Scientist: The surface this binder covers on its target, an ACT domain-containing protein from Phycisphaerae, combines a largely greasy helix, the strand beside it and a few flanking loops. These are the two starting chains.

Target: MIEWSKVTDFVLRLSHRPGELARLSRQLSHADVEMIGMWGPVIGRASVGFHCIPESPDQFRSFARDAEMPVTESTAFLINDNSQSGSFVSRLDSIASAGINIESIQSLTIGGSLAAMIWVNEADESRLIEILGKS

Starting binder: MRDLLDLKDEFEDSFGIFENEGGRPVFLDVYIEDDFLYIETANGRRSSLSDFLEIFKRVLREFADSDFMFSLYKVEEDDDGGRYVIAVKQLRQ

Folding the sequences together gives this model.
């Protein structure tokens, strides 16, 4: 069984200096902005930005605005699949059959568990939700 | 235990050609750079997202018992299709 949620992905540019991420993390904590996840450049050559997935997009927007921090927003779908049967892999068949226009997928497997992020065009979000919600 | 060379060998044994479910060829460039395995639409070719979802699914199924990071992303898109990349990085040394 997979678990999923619709999230807002905020992308910002950080310098490659080692302390930049730590500084951002302290700023977010000071502003009481809860994060679902944060990670650097995507696997491969596709992305040059740092991804921030907040629990509350409104709080992150206010933080970024107050800090005059330029960000790009997009909607993403966070998926967790702890089954060893590959429930997410089976969902990929449904996604392909539905003709959903995926911009990117980033996934991680550790110890047989899978976590993934899917980015789609806004027009395809409702159809993706139907596919992810089906059991 | 599977590693990046096992993945690379699988796709190179088909001479950079992946046969989709419709029996049609998808032409790929497969290489390792900076500890990433790249599987991408061959230079000068176009492919579909559906084809690359098939490839991505194959990679996930065949190597799901290993600790990897996998990504699929679109590089460009036009009326004739697109160029896509799958990037794979092994997490354990």
């Amino acid at each position: 069984m997979i678990e999923w949620s619709k999230v807002t992905d905020f992308v910002l540019r950080l310098s490659h200096r080692p302390g930049e991420l730590a500084r951002l993390s302290r700023q977010l904590s000071h502003a009481d902005v809860e994060m679902i996840g944060m990670w650097g450049p995507v696997i491969g050559r596709a992305s040059v930005g740092f991804h921030c997935i907040p629990e509350s997009p409104d709080q992150f927007r206010s933080f970024a605005r107050d800090a005059e921090m330029p960000v790009t927003e997009s909607t993403a779908f966070l998926i967790n699949d702890n089954s060893q049967s590959g429930s997410f892999v089976s969902r990929l068949d449904s996604i392909a059959s539905a003709g959903i226009n995926i911009e990117s997928i980033q996934s991680l497997t550790i110890g047989g568990s899978l976590a993934a992020m899917i980015w789609v065009n806004e027009a395809d979000e409702s159809r993706l939700i139907e596919i992810l919600g089906k059991s | 235990m599977r590693d990046l060379l096992d993945l690379k060998d699988e796709f190179e044994d088909s001479f950079g050609i992946f046969e989709n479910e419709g029996g049609r060829p998808v032409f790929l460039d497969v290489y390792i750079e900076d500890d990433f395995l790249y599987i991408e639409t061959a230079n000068g070719r176009r492919s579909s997202l559906s084809d690359f979802l098939e490839i991505f699914k194959r990679v996930l199924r065949e190597f799901a018992d290993s600790d990897f990071m996998f990504s699929l992303y679109k590089v460009e898109e036009d009326d004739d299709g697109g160029r896509y990349v799958i990037a794979v990085k092994q997490l354990r040394q």

How does the binder sit on that surface?

Colleague: Its second helix lies against the target's helix from F88 to A96 and the loop around N101 and I102. Its fourth strand pairs, backbone to backbone, with the target strand running from E103 to T109. Other strands reach the target's loop at I43, G44 and R45. Bear in mind that the structures and the binding outcomes are all computed, and only experiments could confirm them.

Scientist: Start with L91->K. L91 is in the binder's closing loop, against the target's I110. Is the replacement favourable for binding?

Colleague: No, it is predicted to be unfavourable, and plainly so. K91 leaves I110 and only grazes the target's L108. A likely reason is that a charged side chain is a poor substitute for a greasy one beside isoleucine. The baseline keeps L91.

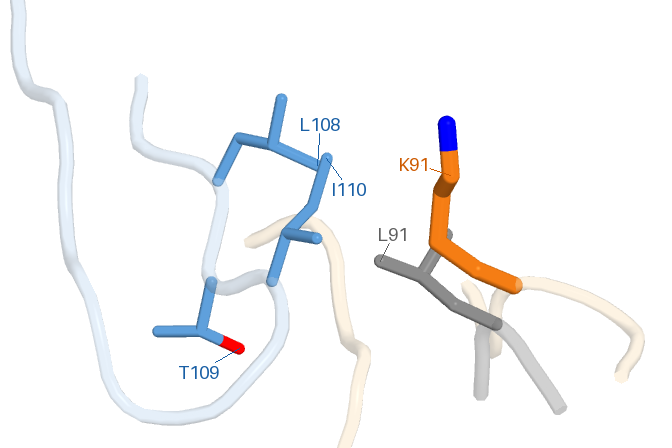
Close-up of L91->K with the target's L108, T109 and I110; the old side chain is gray, the new one orange and the target's residues blue. These views use one predicted model apiece and draw its polar contacts as dashes; the text counts only contacts that most of the models share.

Scientist: Next is L49->S + R61->K, both in the second helix. L49 lies against the target's N101 and I102, while R61 just grazes V89. What does the pair do to affinity for the target?

Colleague: It raises it, according to the predictions, and both replacements join the baseline. S49's side chain now hydrogen-bonds to the backbone of the target's I100 and I102, while K61 touches V89 as lightly as R61 did. The small polar serine probably suits that exposed backbone, but the two replacements are not tested apart.

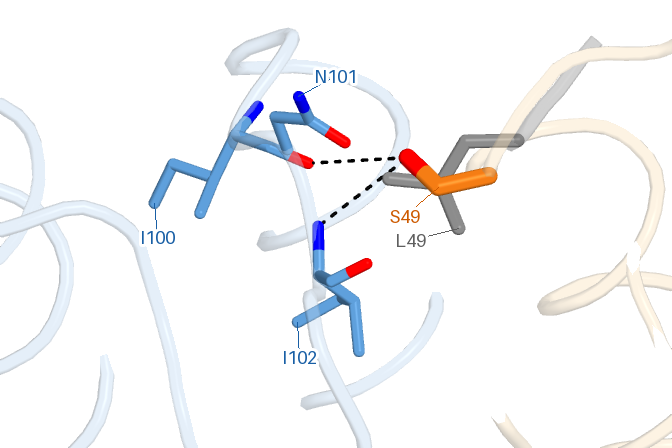
Close-up of L49->S with the target's I100, N101 and I102.

Scientist: Now K57->M, also in the second helix. K57 rests on the target's V89 and D93 and forms a salt bridge with D93. What happens to recognition?

Colleague: Recognition looks essentially the same in the predictions, so K57 stays. M57 gives up the salt bridge but touches L92 as well as V89 and D93. Perhaps the added greasy contact offsets the lost charge pairing.

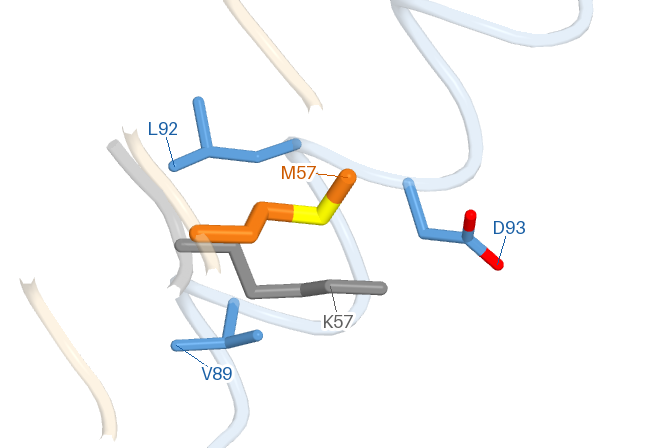
Close-up of K57->M with the target's V89, L92 and D93.

Scientist: Could F70->V boost binding? F70 is in the fourth strand, where its listed contacts are backbone hydrogen bonds with the target's S107.

Colleague: Yes, it is predicted to boost binding, and V70 enters the baseline. The backbone bonds to S107 remain, so contacts at this position don't explain the gain. Nearby, the binder's F68 now rests on the target's T109 and its Y73 on A46, although L91 loses touch with L108.

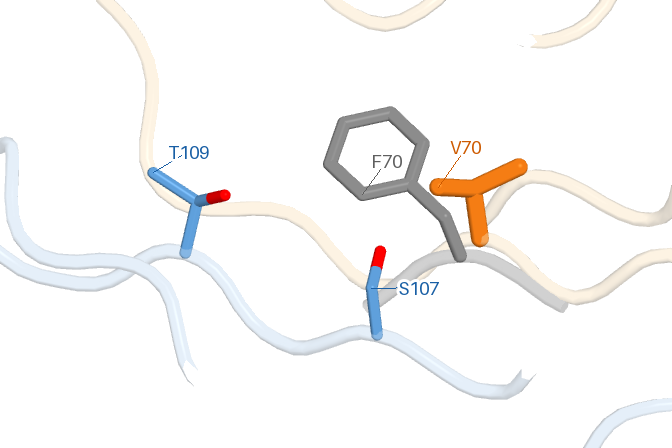
Close-up of F70->V with the target's S107 and T109.

Scientist: With V70 in place, try K57->M again. K57 still has its salt bridge to the target's D93 and its contact with V89. Up, down or flat?

Colleague: Flat, by prediction, and the baseline keeps K57. M57 again reaches the target's V89, L92 and D93, while the binder's L60 loses its contact with L114. The same trade of charge for grease seems to balance out here too.

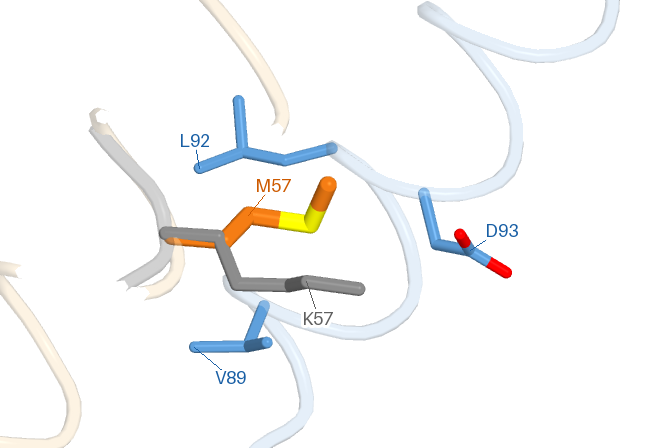
Close-up of K57->M, on the baseline with V70, with the target's V89, L92 and D93.

Scientist: The next round is L60->Y + V70->H + K74->Q. L60, in the second helix, touches the target's F88, V89 and L114. V70 pairs with S107. K74, in the fourth strand, pairs with E103 through its backbone, forms a salt bridge with it and hydrogen-bonds to N101. Is this variant expected to keep, gain or lose binding?

Colleague: It is expected to lose binding, so none of the three is adopted. Y60 keeps F88 and V89 but not L114, and H70 keeps its backbone bonds. Q74 merely grazes E103. Glutamine is uncharged and cannot replace lysine's salt bridge, which may contribute, but the round cannot separate the three.

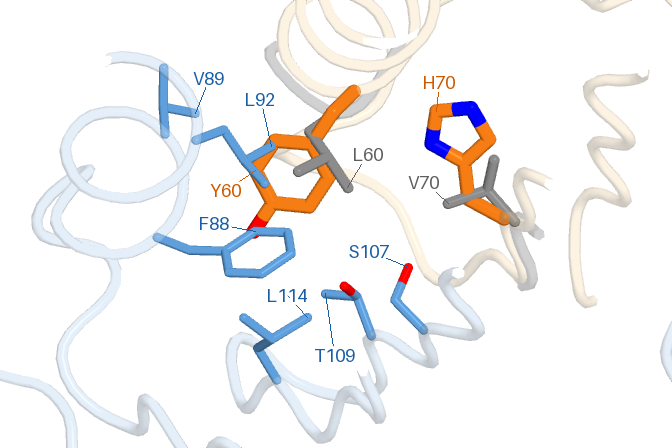
Close-up of L60->Y and V70->H with the target's F88, V89, L92, S107, T109 and L114.

Scientist: Take L53->F + K57->R + E77->Y. L53, in the second helix, sits against the target's I95, A96 and I102. K57 has its salt bridge to D93, and E77, in the fourth strand, hydrogen-bonds to N101. Is the combination favourable?

Colleague: No, the prediction is unfavourable. F53 touches more of the target, adding L92 and I105. R57 keeps the salt bridge and moves from V89 to L92. Y77 settles against nothing on the target, so the lost hydrogen bond to N101 is one possible cause, though the blame can't be assigned. The baseline is unchanged.

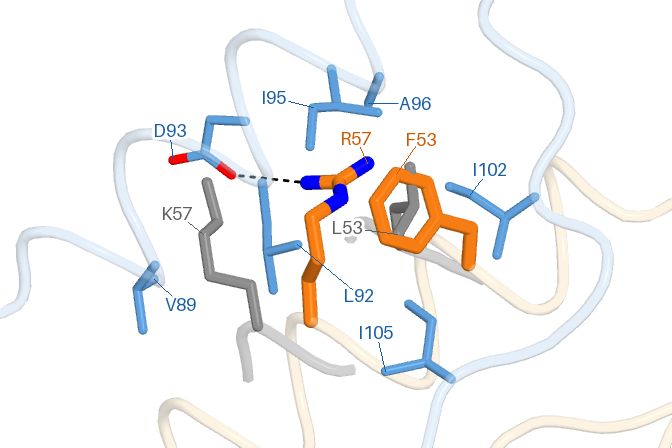
Close-up of L53->F and K57->R with the target's V89, L92, D93, I95, A96, I102 and I105.

Scientist: What does K57->M + Y73->F do to affinity? K57 is as before, and Y73, in the fourth strand, lies on the target's A46.

Colleague: Nothing meaningful; predicted affinity holds steady, and neither replacement is carried forward. M57 makes its familiar contacts, and F73 touches S104 as well as A46. Phenylalanine lacks tyrosine's hydroxyl, but Y73 had no side-chain hydrogen bond to the target to lose.

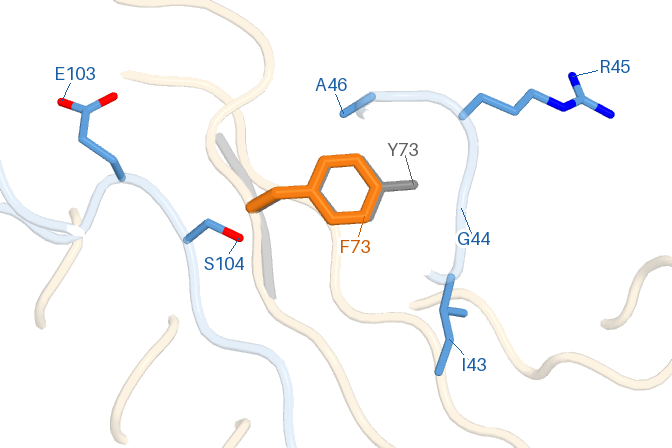
Close-up of Y73->F with the target's I43, G44, R45, A46, E103 and S104.

Scientist: How does M69->A affect recognition? M69 is in the fourth strand, touching the target's I43 and L108.

Colleague: Recognition is predicted to stay essentially the same, and M69 remains. The much smaller A69 only skims S107 and L108. The methionine's reach across to I43 therefore seems to count for little in the predictions.

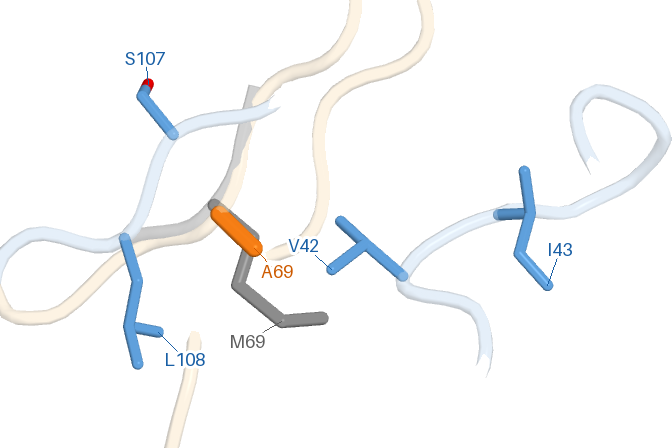
Close-up of M69->A with the target's V42, I43, S107 and L108.

Scientist: Could Y31->F + L53->F boost binding? Y31, in the second strand, hydrogen-bonds to the target's R45, and L53 still sits against I95, A96 and I102.

Colleague: No, the pair is predicted to reduce binding, and the baseline stands. F31 rests on R45 but has no hydroxyl with which to hydrogen-bond, which may be part of the cost. F53 again spreads onto L92 and I105. Elsewhere, the binder's K74 loses its hydrogen bond to N101. The round doesn't show which replacement does the harm.

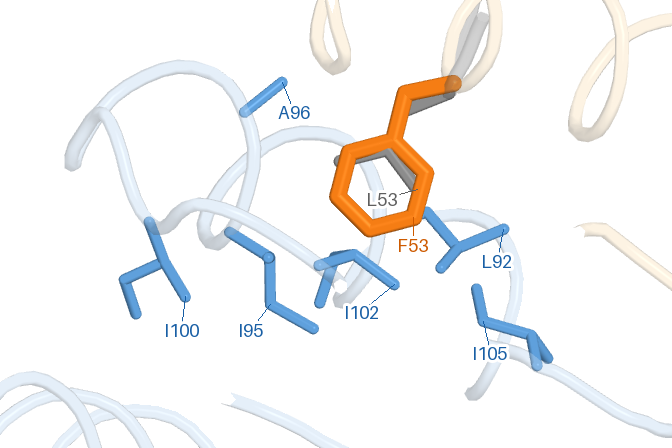
Close-up of L53->F, made together with Y31->F, with the target's L92, I95, A96, I100, I102 and I105.

Scientist: Then L53->F + F68->M. L53 is unchanged from before; F68, in the fourth strand, pairs with the target's T109 through its backbone and also lies against it. Up, down or flat?

Colleague: Down, by prediction, so both original residues stay. M68 keeps the backbone pairing but loses the side-chain contact with T109. F53 gains the same neighbours as before. Its extra bulk may fit poorly despite those contacts, but L53->F has yet to be tried alone.

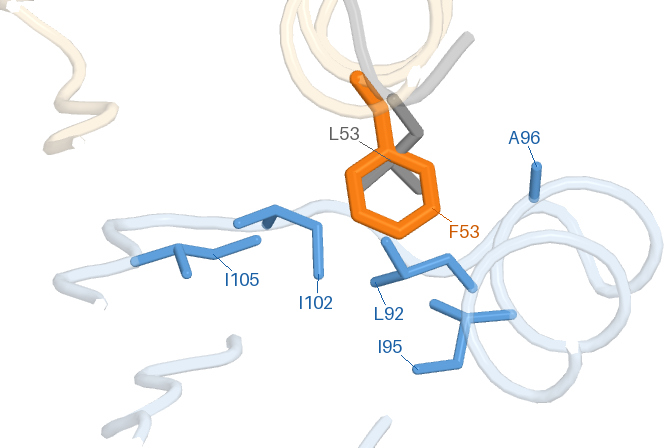
Close-up of L53->F, made together with F68->M, with the target's L92, I95, A96, I102 and I105.

Scientist: Now F36->M + K57->M + Y73->F. F36, in the third strand, touches the target's I43 and G44; K57 and Y73 are as described. Is binding expected to be kept, gained or lost?

Colleague: It is expected to be gained, and all three replacements enter the baseline. M36 keeps I43 and drops G44, M57 touches V89, L92 and D93, and F73 now rests on G44, R45 and S104. Since K57->M + Y73->F alone came out level, the gain seems to depend on adding F36->M. The contacts don't say why: the binder's Y31 and E33 even lose their polar links to R45.

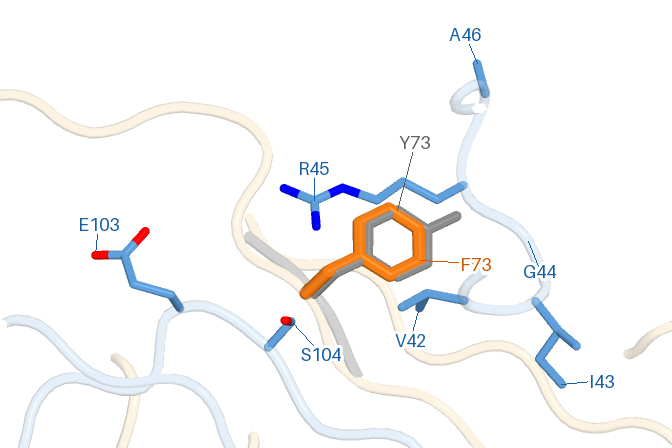
Close-up of Y73->F, made together with F36->M and K57->M, with the target's V42, I43, G44, R45, A46, E103 and S104.

Scientist: On that new baseline, is F56->L favourable? F56 is in the second helix, against the target's L92 and I105.

Colleague: Neutral: predicted neither favourable nor harmful, so F56 stays. L56 touches the same two residues. Either greasy side chain appears to serve, with no special need for an aromatic ring.

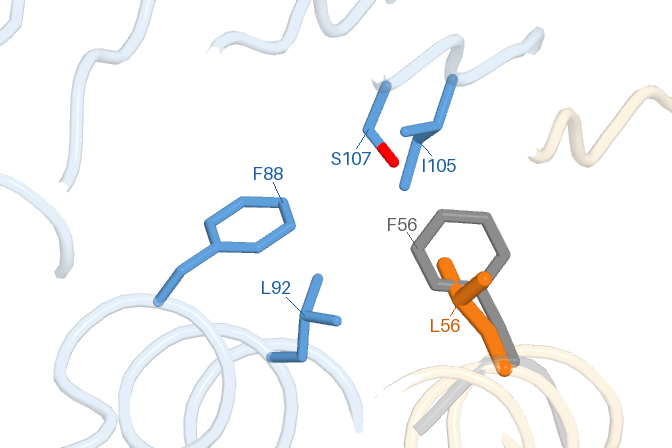
Close-up of F56->L with the target's F88, L92, I105 and S107.

Scientist: What does L60->V + S71->D + Y84->R do to affinity? L60 now touches the target's F88 and V89. S71, in the fourth strand, lies on I43 and its side chain hydrogen-bonds to that residue's backbone. Y84, in the fifth strand, hydrogen-bonds to N101.

Colleague: It lowers it, and the predicted drop is large. The shorter V60 loses F88. D71 still touches I43, and now Q106, but without the hydrogen bond; R84 only skims N101. Losing two polar links at once may explain much of the drop, though the shares can't be divided. The baseline stays put.

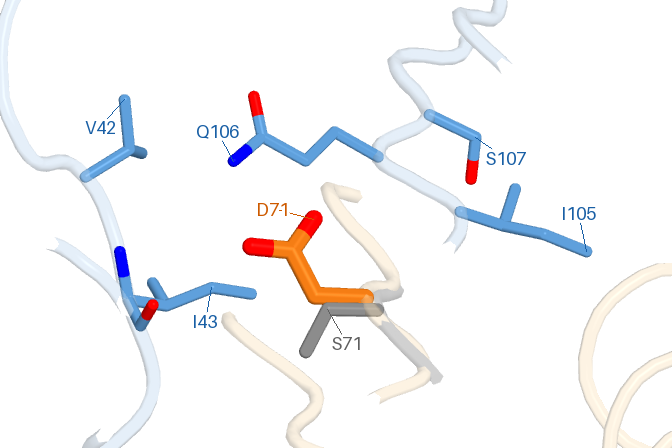
Close-up of S71->D with the target's V42, I43, I105, Q106 and S107.

Scientist: How does D67->S affect recognition? D67 is in the loop before the fourth strand, resting on the target's I110, with its side chain hydrogen-bonded to the backbone of G111.

Colleague: Recognition is predicted to be essentially unchanged, and D67 stays. S67 does no more than skim T109, I110 and G111. That hydrogen bond seems dispensable in the predictions.

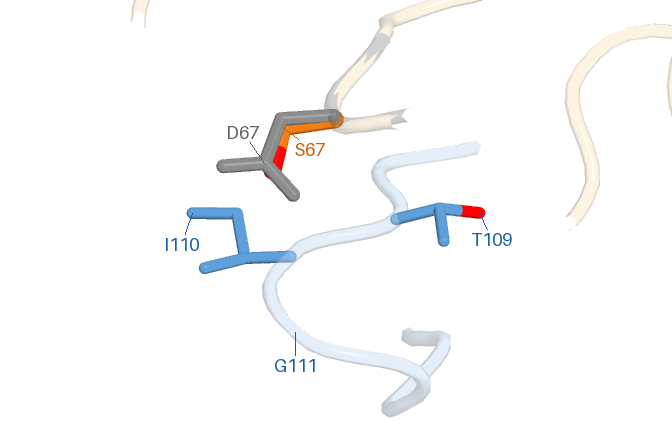
Close-up of D67->S with the target's T109, I110 and G111.

Scientist: Could F68->Y + L72->P boost binding? Both are in the fourth strand: F68 pairs with the target's T109 and lies against it, and L72 pairs with I105 through its backbone.

Colleague: No, binding is predicted to fall heavily, and neither is kept. The model no longer places either residue reliably, so there are no new contacts to read. Proline lacks the backbone N-H that strand pairing uses, which makes it the likelier culprit, but F68->Y was not tested separately.

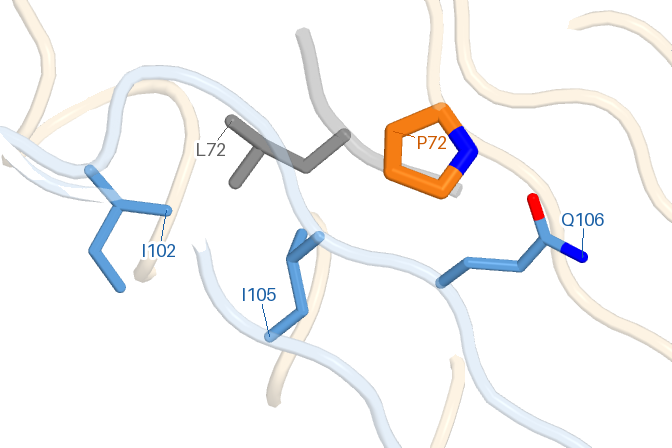
Close-up of L72->P with the target's I102, I105 and Q106.

Scientist: Which design ends up best?

Colleague: The baseline set by F36->M + K57->M + Y73->F, which also carries L49->S, R61->K and F70->V. It is predicted to bind far better than the start.

Final binder: MRDLLDLKDEFEDSFGIFENEGGRPVFLDVYIEDDMLYIETANGRRSSSSDFLEIFMRVLKEFADSDFMVSLFKVEEDDDGGRYVIAVKQLRQ

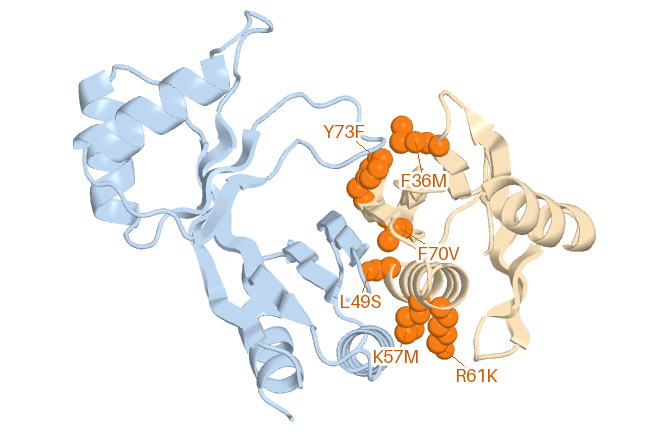
The whole final complex, with the target pale blue, the binder pale orange and the side chains that differ from the start shown as orange spheres.

Scientist: So what does this target want from a binder?

Colleague: First, the predictions favor a fourth strand that keeps its backbone pairing with the target from E103 to T109, so avoid proline there. Valine is favored over phenylalanine at 70. Position 73 accepts tyrosine or phenylalanine, and 69 tolerates even alanine.

Against the target's helix, the second helix wants greasy side chains. Leucine looks safest at 53, since every round with phenylalanine there lost, though never on its own. Leucine is also the safer choice at 60, while 56 takes phenylalanine or leucine. Position 57 accepts lysine or methionine. Serine at 49 suits the exposed backbone of I100 and I102, although its gain came alongside R61->K.

At the edges, keep a greasy residue at 91, facing I110; lysine there is the clearest single replacement to avoid. Methionine at 36 is favored in the company of M57 and F73. Position 67 is forgiving. Polar partners at 71, 74, 77 and 84 are worth preserving, with some doubt, because they were only ever changed in groups that lost.